Researcher: The target is ribose-5-phosphate isomerase from Mesangiospermae.

Target sequence: MASVASSSSFSTRHLLRSPTPRLGRRRCRPNFLRMVTRSCLDDSSALLQAAEYTVDTYVKSGMVVGLGSGHASGMAIQHLGRQLRTGNLKDIVGIPMSVASASEAAKAGIPLDTYQESSKIDFAFDDADVIEEGTLVAIIGRRKLQSGESIIQEKSIINASNKLVFIIEENQYKGGLEGSIPVLIQSLNWMATAEEIDDMFLGDAEVWRRPSMGQAGPLGGEFPVVTREGHNILDVIFTSPIENLAEVAKSLGKVDGVVDHGVVSKIPCTVVIASQNGLNILDKLTADIVG

Starting minibinder: MSDKERNQLVFLKFLLNDIQDFANNMAQFAEQLSELLEELENAKDKEEPEEIEFRIEDLIEQMLQQIEAHMERFEEILRDYRENRRRR

A model of the two together, with the target as the first chain:
Amino acid sequence: MASVASSSSFSTRHLLRSPTPRLGRRRCRPNFLRMVTRSCLDDSSALLQAAEYTVDTYVKSGMVVGLGSGHASGMAIQHLGRQLRTGNLKDIVGIPMSVASASEAAKAGIPLDTYQESSKIDFAFDDADVIEEGTLVAIIGRRKLQSGESIIQEKSIINASNKLVFIIEENQYKGGLEGSIPVLIQSLNWMATAEEIDDMFLGDAEVWRRPSMGQAGPLGGEFPVVTREGHNILDVIFTSPIENLAEVAKSLGKVDGVVDHGVVSKIPCTVVIASQNGLNILDKLTADIVG
Amino acid sequence: MSDKERNQLVFLKFLLNDIQDFANNMAQFAEQLSELLEELENAKDKEEPEEIEFRIEDLIEQMLQQIEAHMERFEEILRDYRENRRRR
């Protein structure tokens, strides 16, 4: 298995650790998972099948719909456009999460509006990089370099939505998560922020400032990504399985200099999982009362 | 207003928002640079001047990356606006 990870490290590994206790022992116990019937389709790719199912099941005429970015979201946008052209759906307004999704939606003939803080969004669909098994907590933003996409805007639209569906492939639904969590940080004093995060997860994660994709050249080093909002991204790369993704996100949010991160915990949320044998539909309907 | 005209307006609103973000980011970089310059002038009691100079260089580099990223987004949004205008 040869994966090419994000390439640059600016952290030092041998700093003395903080004596701070780990994340709390409180459990997040899901009380919601239910399996629904999967569809059987003839000649469509499984991901196309999942995107079409999402639109056909959750979008109703008159809705304001949040439009995600990515391969699966693009398929859903195209299908939504077809439903509008055929008359099966009417009076839809799309709220795009990015310029890319707006462009796809405009091509598909979907009337658009921009996100406003007061907006009410009935339903949103989106791609995710990984979904944590059991909890349905998602990671986004692992692959969004230099595209004009914004983790902050994506999460704002998701949070304003009454209902969210993630559309993913089977290999993105995992237990025992490892790999990166993108963390948005203030650019000033980024090394101190990275050091604090490194100390927080000493032995379990590596912290790297994400390099710009357009900076490879013969004259030298890599330049950091700077997001639309002026932030750097730290990739916090877990080499040990994450016990509870939501608790990791909570800990990250306490670090001075952290603006936001790529962990999405939304309720209600559905995950539509595309596999070669059809669709698996997982629901998270209510928060766990015990915490 | 037609759906096509509405969508054209949406791309122009994206452009406006990106211009506003750019202006806000440049103002923030200027404030941060001003703070670092003050620290450099007063470095007699604190960090070595070399460390402050490194932070200034890093900040300037980040500002240049932001300018480049905004230029790319301006071009992308304008291209998408033109494509939407031609579509029928």

Modeller: All structures and binding outcomes here are computed predictions rather than measurements.

Researcher: For the first round, is R6P/N84V an improvement or a regression?

Modeller: Neither; predicted binding is on par. In the binder's first helix, R6 grazes target P111 and L112, and proline gives that up, while binder D3 leaves target P111. In the second helix, position 84 brushes target A106 either way. These contacts seem peripheral, and the starting sequence remains the working design.

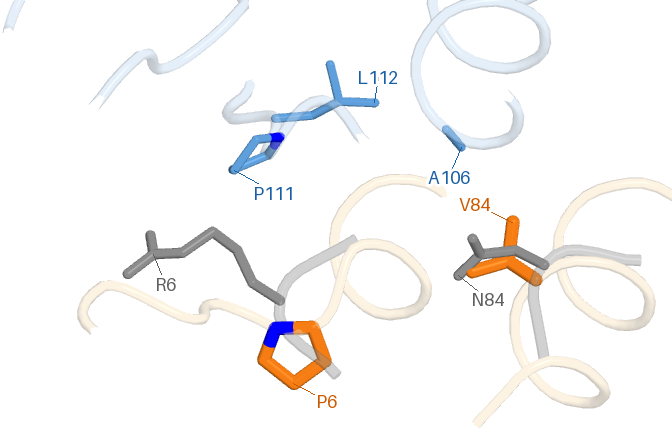
R6P/N84V near target A106, P111 and L112, with old side chains gray, new ones orange and target residues blue. Here and below, any dashes link polar atoms that lie close in one sampled model; the text follows the consensus of the predictions, so the two can differ.

Researcher: Is N25K/Q62I tolerated without loss of affinity?

Modeller: No, predicted affinity falls sharply, and no reliable binding arrangement emerges. N25, in the first helix, normally hydrogen-bonds to the backbone of target R228. Q62, in the second, bonds to target S187 and N232, which isoleucine's side chain cannot do. Either mutation could be responsible.

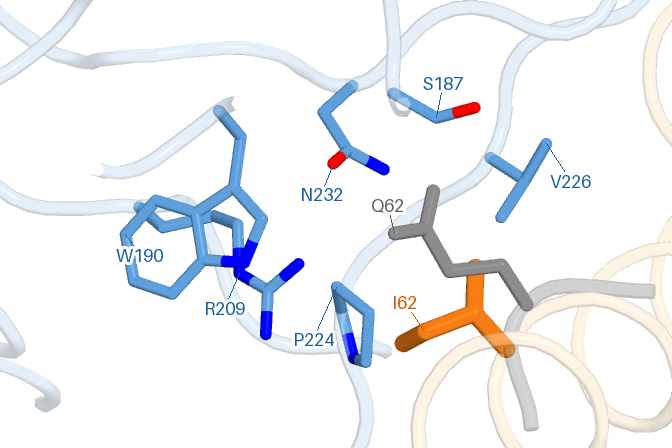
Q62I laid onto the earlier pose, beside target S187, V226 and N232.

Researcher: How does N25Y/Q28N alter recognition of the target?

Modeller: Predicted recognition is essentially unchanged. Tyrosine trades the bond to target R228 for contact with G230, and position 28 stays off the interface. That bond therefore looks replaceable, though the working design keeps it.

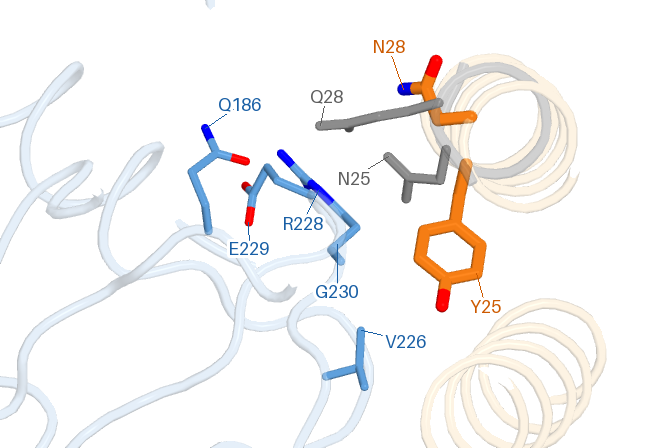
N25Y/Q28N near target R228, E229 and G230.

Researcher: Does D21K/E76K help or hurt?

Modeller: Neither, by prediction, so it is set aside. Position 21, in the first helix, loses its salt bridge to target R228, but binder D18 forms one instead, which may compensate. In the second helix, K76 sits more snugly against target S147 than glutamate does.

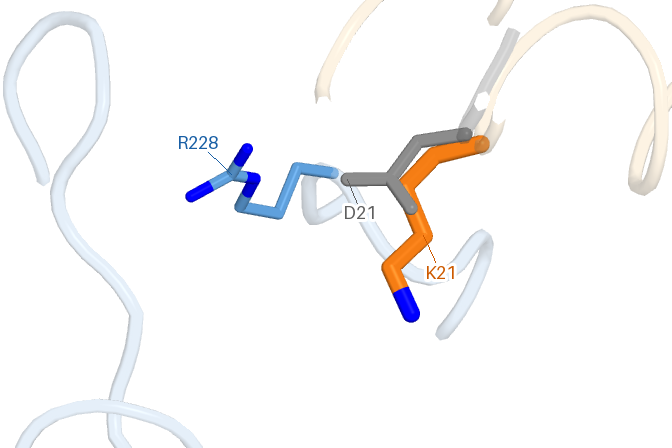
D21K beside target R228.

Researcher: Can the binder tolerate N17H/N25K?

Modeller: No, computed affinity drops steeply, with no dependable placement on the target. First-helix N17 has no lasting contact to lose. N25K is common to both collapses, so lysine beside the positive target R228 is a suspect, although it never appears alone.

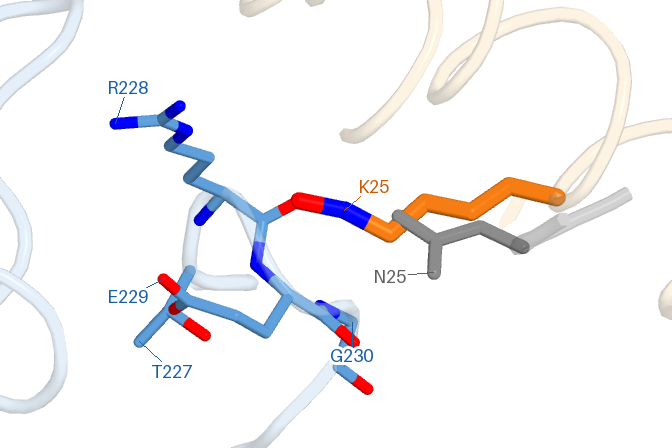
N25K with target T227, R228, E229 and G230.

Researcher: What does F11L/N25Q do to recognition?

Modeller: It worsens in the prediction, and the binder sits differently. F11, in the first helix, covers target helix residues A102, S103 and A106, whereas the smaller leucine misses S103. Q25 bonds to the backbone of target V226 instead of R228. Either change might unseat the binder.

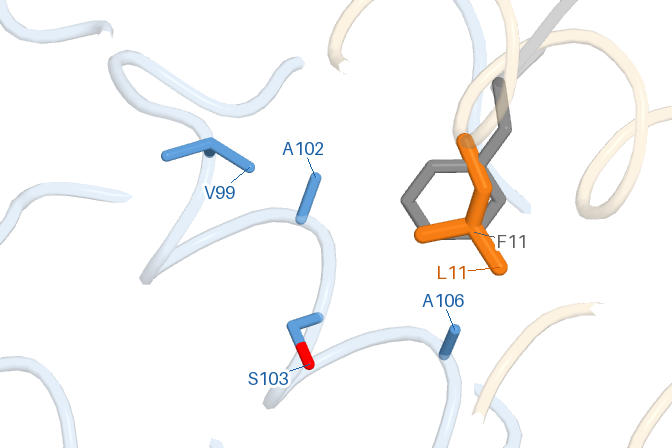
F11L against target A102, S103 and A106.

Researcher: Is Q32L/I77V a gain or a regression?

Modeller: A large predicted regression. First-helix position 32 still meets target L188, but second-helix V77 hardly reaches target V99, which isoleucine rests against. The binder shifts, its N7 meeting target A106 and its R87 leaving target K107. Lost hydrophobic contact may contribute, though Q32L could too.

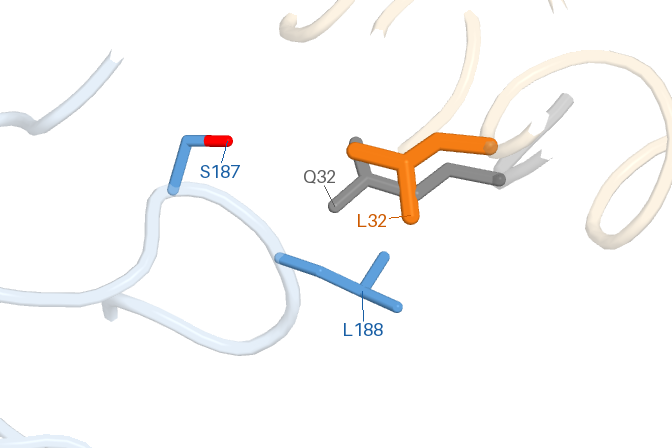
Q32L beside target S187 and L188.

Researcher: Does affinity hold with N25D/E68D?

Modeller: No, it is predicted to fall. Aspartate lacks asparagine's hydrogen-bond donor, and it only skims target T227 through G230 as the binder shifts. Second-helix position 68 makes no persistent contact before or after, so I suspect N25D, though tyrosine manages without that bond.

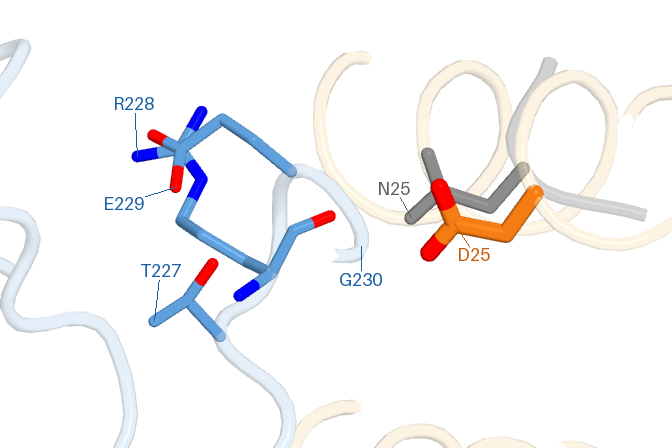
N25D beside target T227 through G230.

Researcher: How does recognition respond to D58E/E61Y?

Modeller: It stays about level in the model. Both sit in the second helix. E58 keeps the salt bridge to target R209 but loses the hydrogen bond to W190. Y61 lies against target P218, L219 and F223, where glutamate only grazes F223. Gain and loss may cancel, and neither mutation is kept.

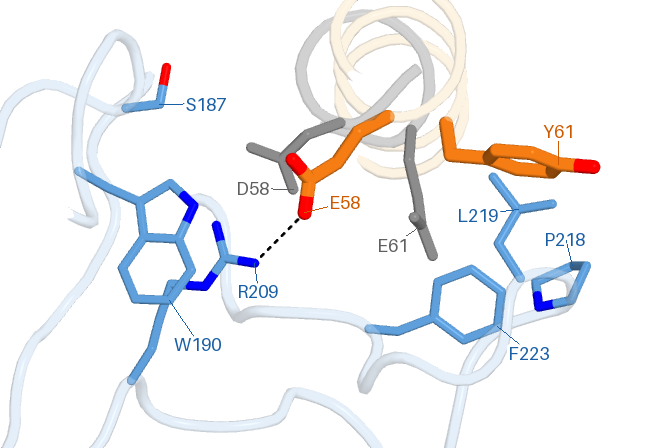
D58E/E61Y with target W190, R209, P218, L219 and F223.

Researcher: Is N7H/E76R better or worse?

Modeller: Much worse, as predicted. N7, in the first helix, hydrogen-bonds to the backbone of target I110 and L112. Histidine keeps the L112 bond but loses I110, despite reaching A106 and P111, and R76 leaves target S147. The binder shifts, with its R6 meeting target D113 and its D3 leaving P111. A compact amide may suit this exposed backbone better than a ring.

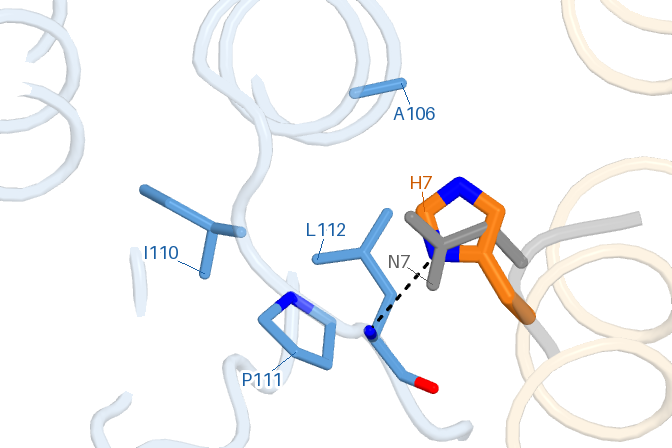
N7H among target A106, I110, P111 and L112.

Researcher: Is I77M/R87Q tolerated?

Modeller: Yes, with expected affinity about the same. Methionine preserves the contact with target V99. In the binder's tail, arginine rests against target K107, while glutamine only brushes A106 and K107. The working design is still the starting sequence.

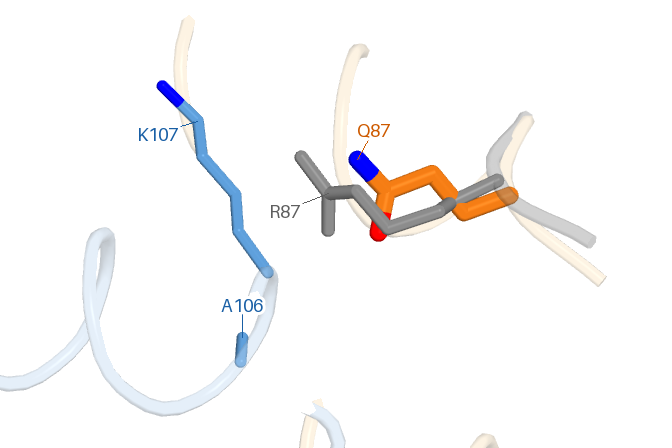
R87Q near target A106 and K107.

Researcher: How does F14L/I77L affect recognition?

Modeller: Predicted recognition deteriorates badly, leaving no trustworthy complex. First-helix F14 lies against target P96, V99 and A102, and binder I77 also meets V99. Both replacements are hydrophobic, so shape may matter on this shared patch, but I cannot separate their effects.

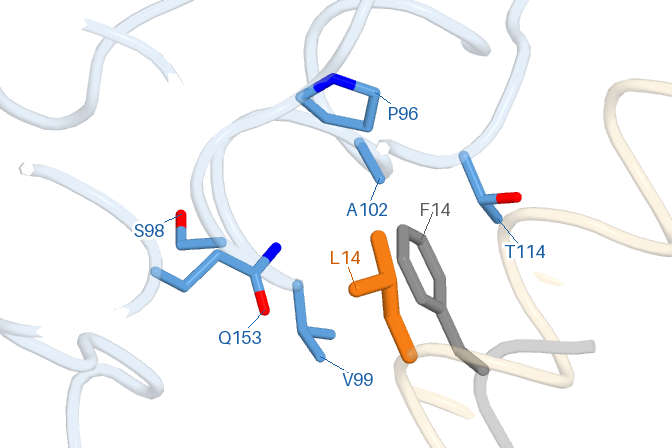
F14L near target P96, V99 and A102.

Researcher: Is D80G/R87Q an improvement or a regression?

Modeller: A large predicted improvement, and it becomes the working design. Q87 now hydrogen-bonds to the backbone of target A106 and rests against K107. Second-helix D80 grazes target V99 and S103, and glycine only S103. Since R87Q brings no gain alongside I77M, removing a charge beside the hydrophobic patch may be what lets the tail settle, but D80G is not tested alone.

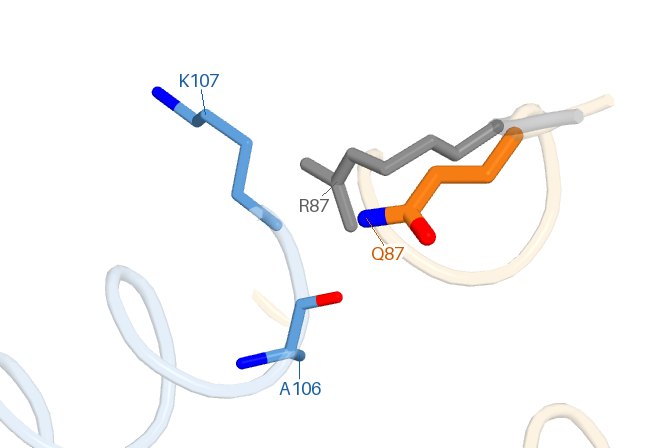
R87Q alongside target A106 and K107.

Researcher: Does that design tolerate R6Y/D18M?

Modeller: No, much predicted affinity is lost. In the working design, R6 now lies against target P111 and L112 and bonds to the L112 backbone, whereas tyrosine just skims L112. M18 loses aspartate's light contact with target R228. Binder Q62 gains a bond to target S187, apparently too little to compensate. R6 may matter more here than in the starting design.

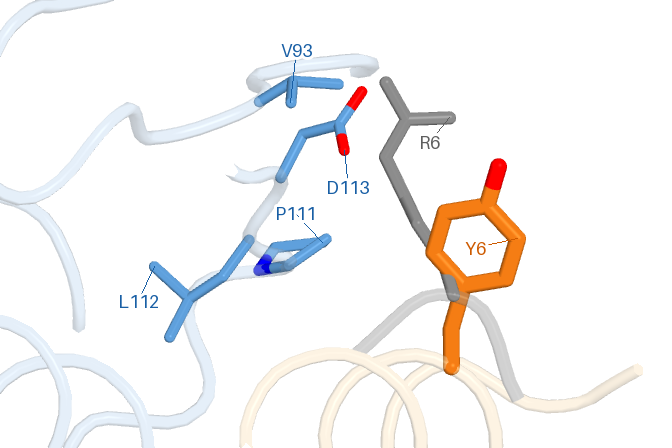
R6Y near target P111, L112 and D113.

Researcher: How does D3M/F11V change recognition?

Modeller: It worsens greatly in the model, and the binder adopts another position. Near the start of the first helix, M3 adds target G109 to the P111 contact. V11 keeps target A102 but loses S103 and A106. As with leucine, this suggests position 11 needs a broad side chain, though both come with a second mutation.

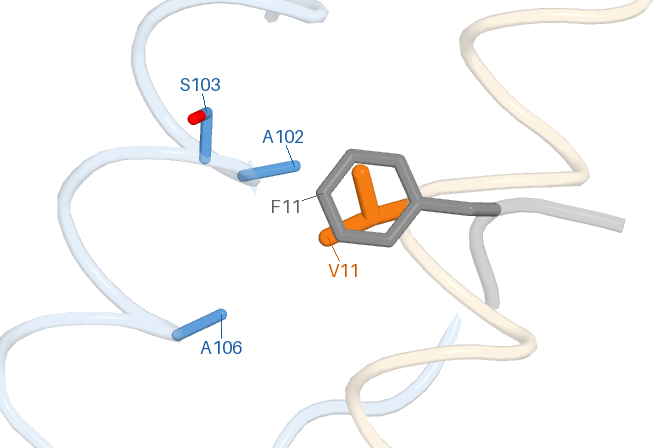
F11V facing target A102, S103 and A106.

Researcher: Does F14M/E61K improve binding or set it back?

Modeller: Predicted binding improves, and both mutations join the working design. M14 keeps target V99 and A102 while giving up P96 and T114. K61 lies against target E222 and F223, where glutamate only grazes E222. Removing like-charge repulsion may help, and flexible methionine may fit where branched leucine might not, but neither effect is isolated.

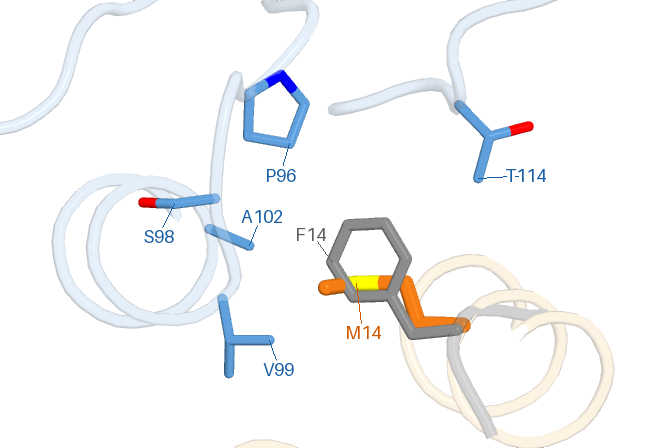
F14M near target P96, V99, A102 and T114.

Researcher: Is D21Q/A69T tolerated without loss of affinity?

Modeller: Yes, and computed affinity improves, so both are kept. Q21 replaces the salt bridge to target R228 with a hydrogen bond and lies along R228 and E229, while binder D18 takes over the bridge. In the second helix, T69 bonds to the backbone of target V226, where alanine has no lasting contact. Binder F29 also settles against target S187 and V226, although binder K61 leaves target E222. Together, the changes seem to grip this target loop more fully.

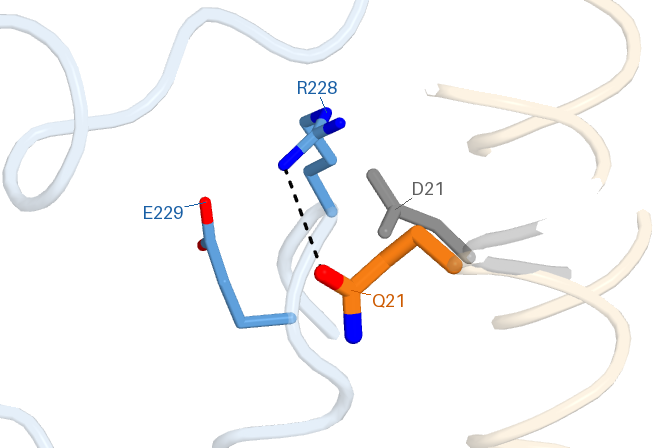
D21Q beside target R228 and E229.

Researcher: Which design is best overall?

Modeller: The one carrying F14M/D21Q/E61K/A69T/D80G/R87Q. It is predicted to bind far better than the start, with a confidently modelled interface.

Final sequence: MSDKERNQLVFLKMLLNDIQQFANNMAQFAEQLSELLEELENAKDKEEPEEIEFRIEDLIKQMLQQIETHMERFEEILRGYRENRRQR

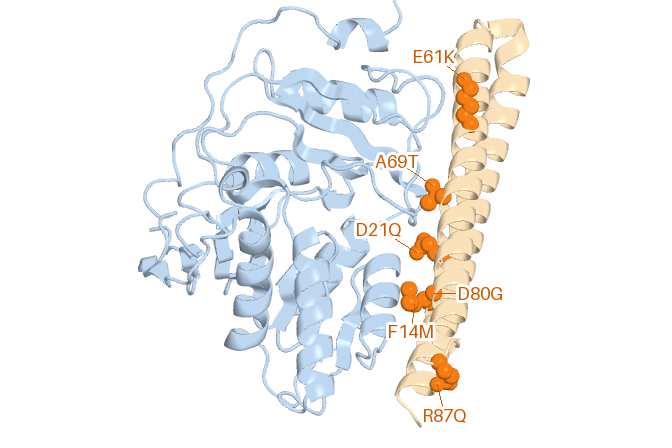
The final complex, with the target pale blue, the binder pale orange and side chains that differ from the start as orange spheres.

Researcher: What does this target want from a binder?

Modeller: The predictions favor hydrophobic cover for the target helix from V99 to A106: phenylalanine at binder position 11, methionine at 14, and isoleucine or methionine at 77. Nearby, they favor G80 paired with Q87, and R6 and N7 bonding to the target backbone around L112.

The target loop from V226 to G230 suits polar partners, namely binder Q21, N25, Q66, T69 and H70, with an acid such as D18 for target R228. Binder D58 pairs with target R209 and W190, Q62 with N232, and K61 rests on F223.

Because the mutations come in pairs, the cautions are tentative. The predictions disfavor smaller side chains at binder position 11, lysine or aspartate at 25, rings at 6 or 7, valine at 77, and leucines at 14 and 77 together.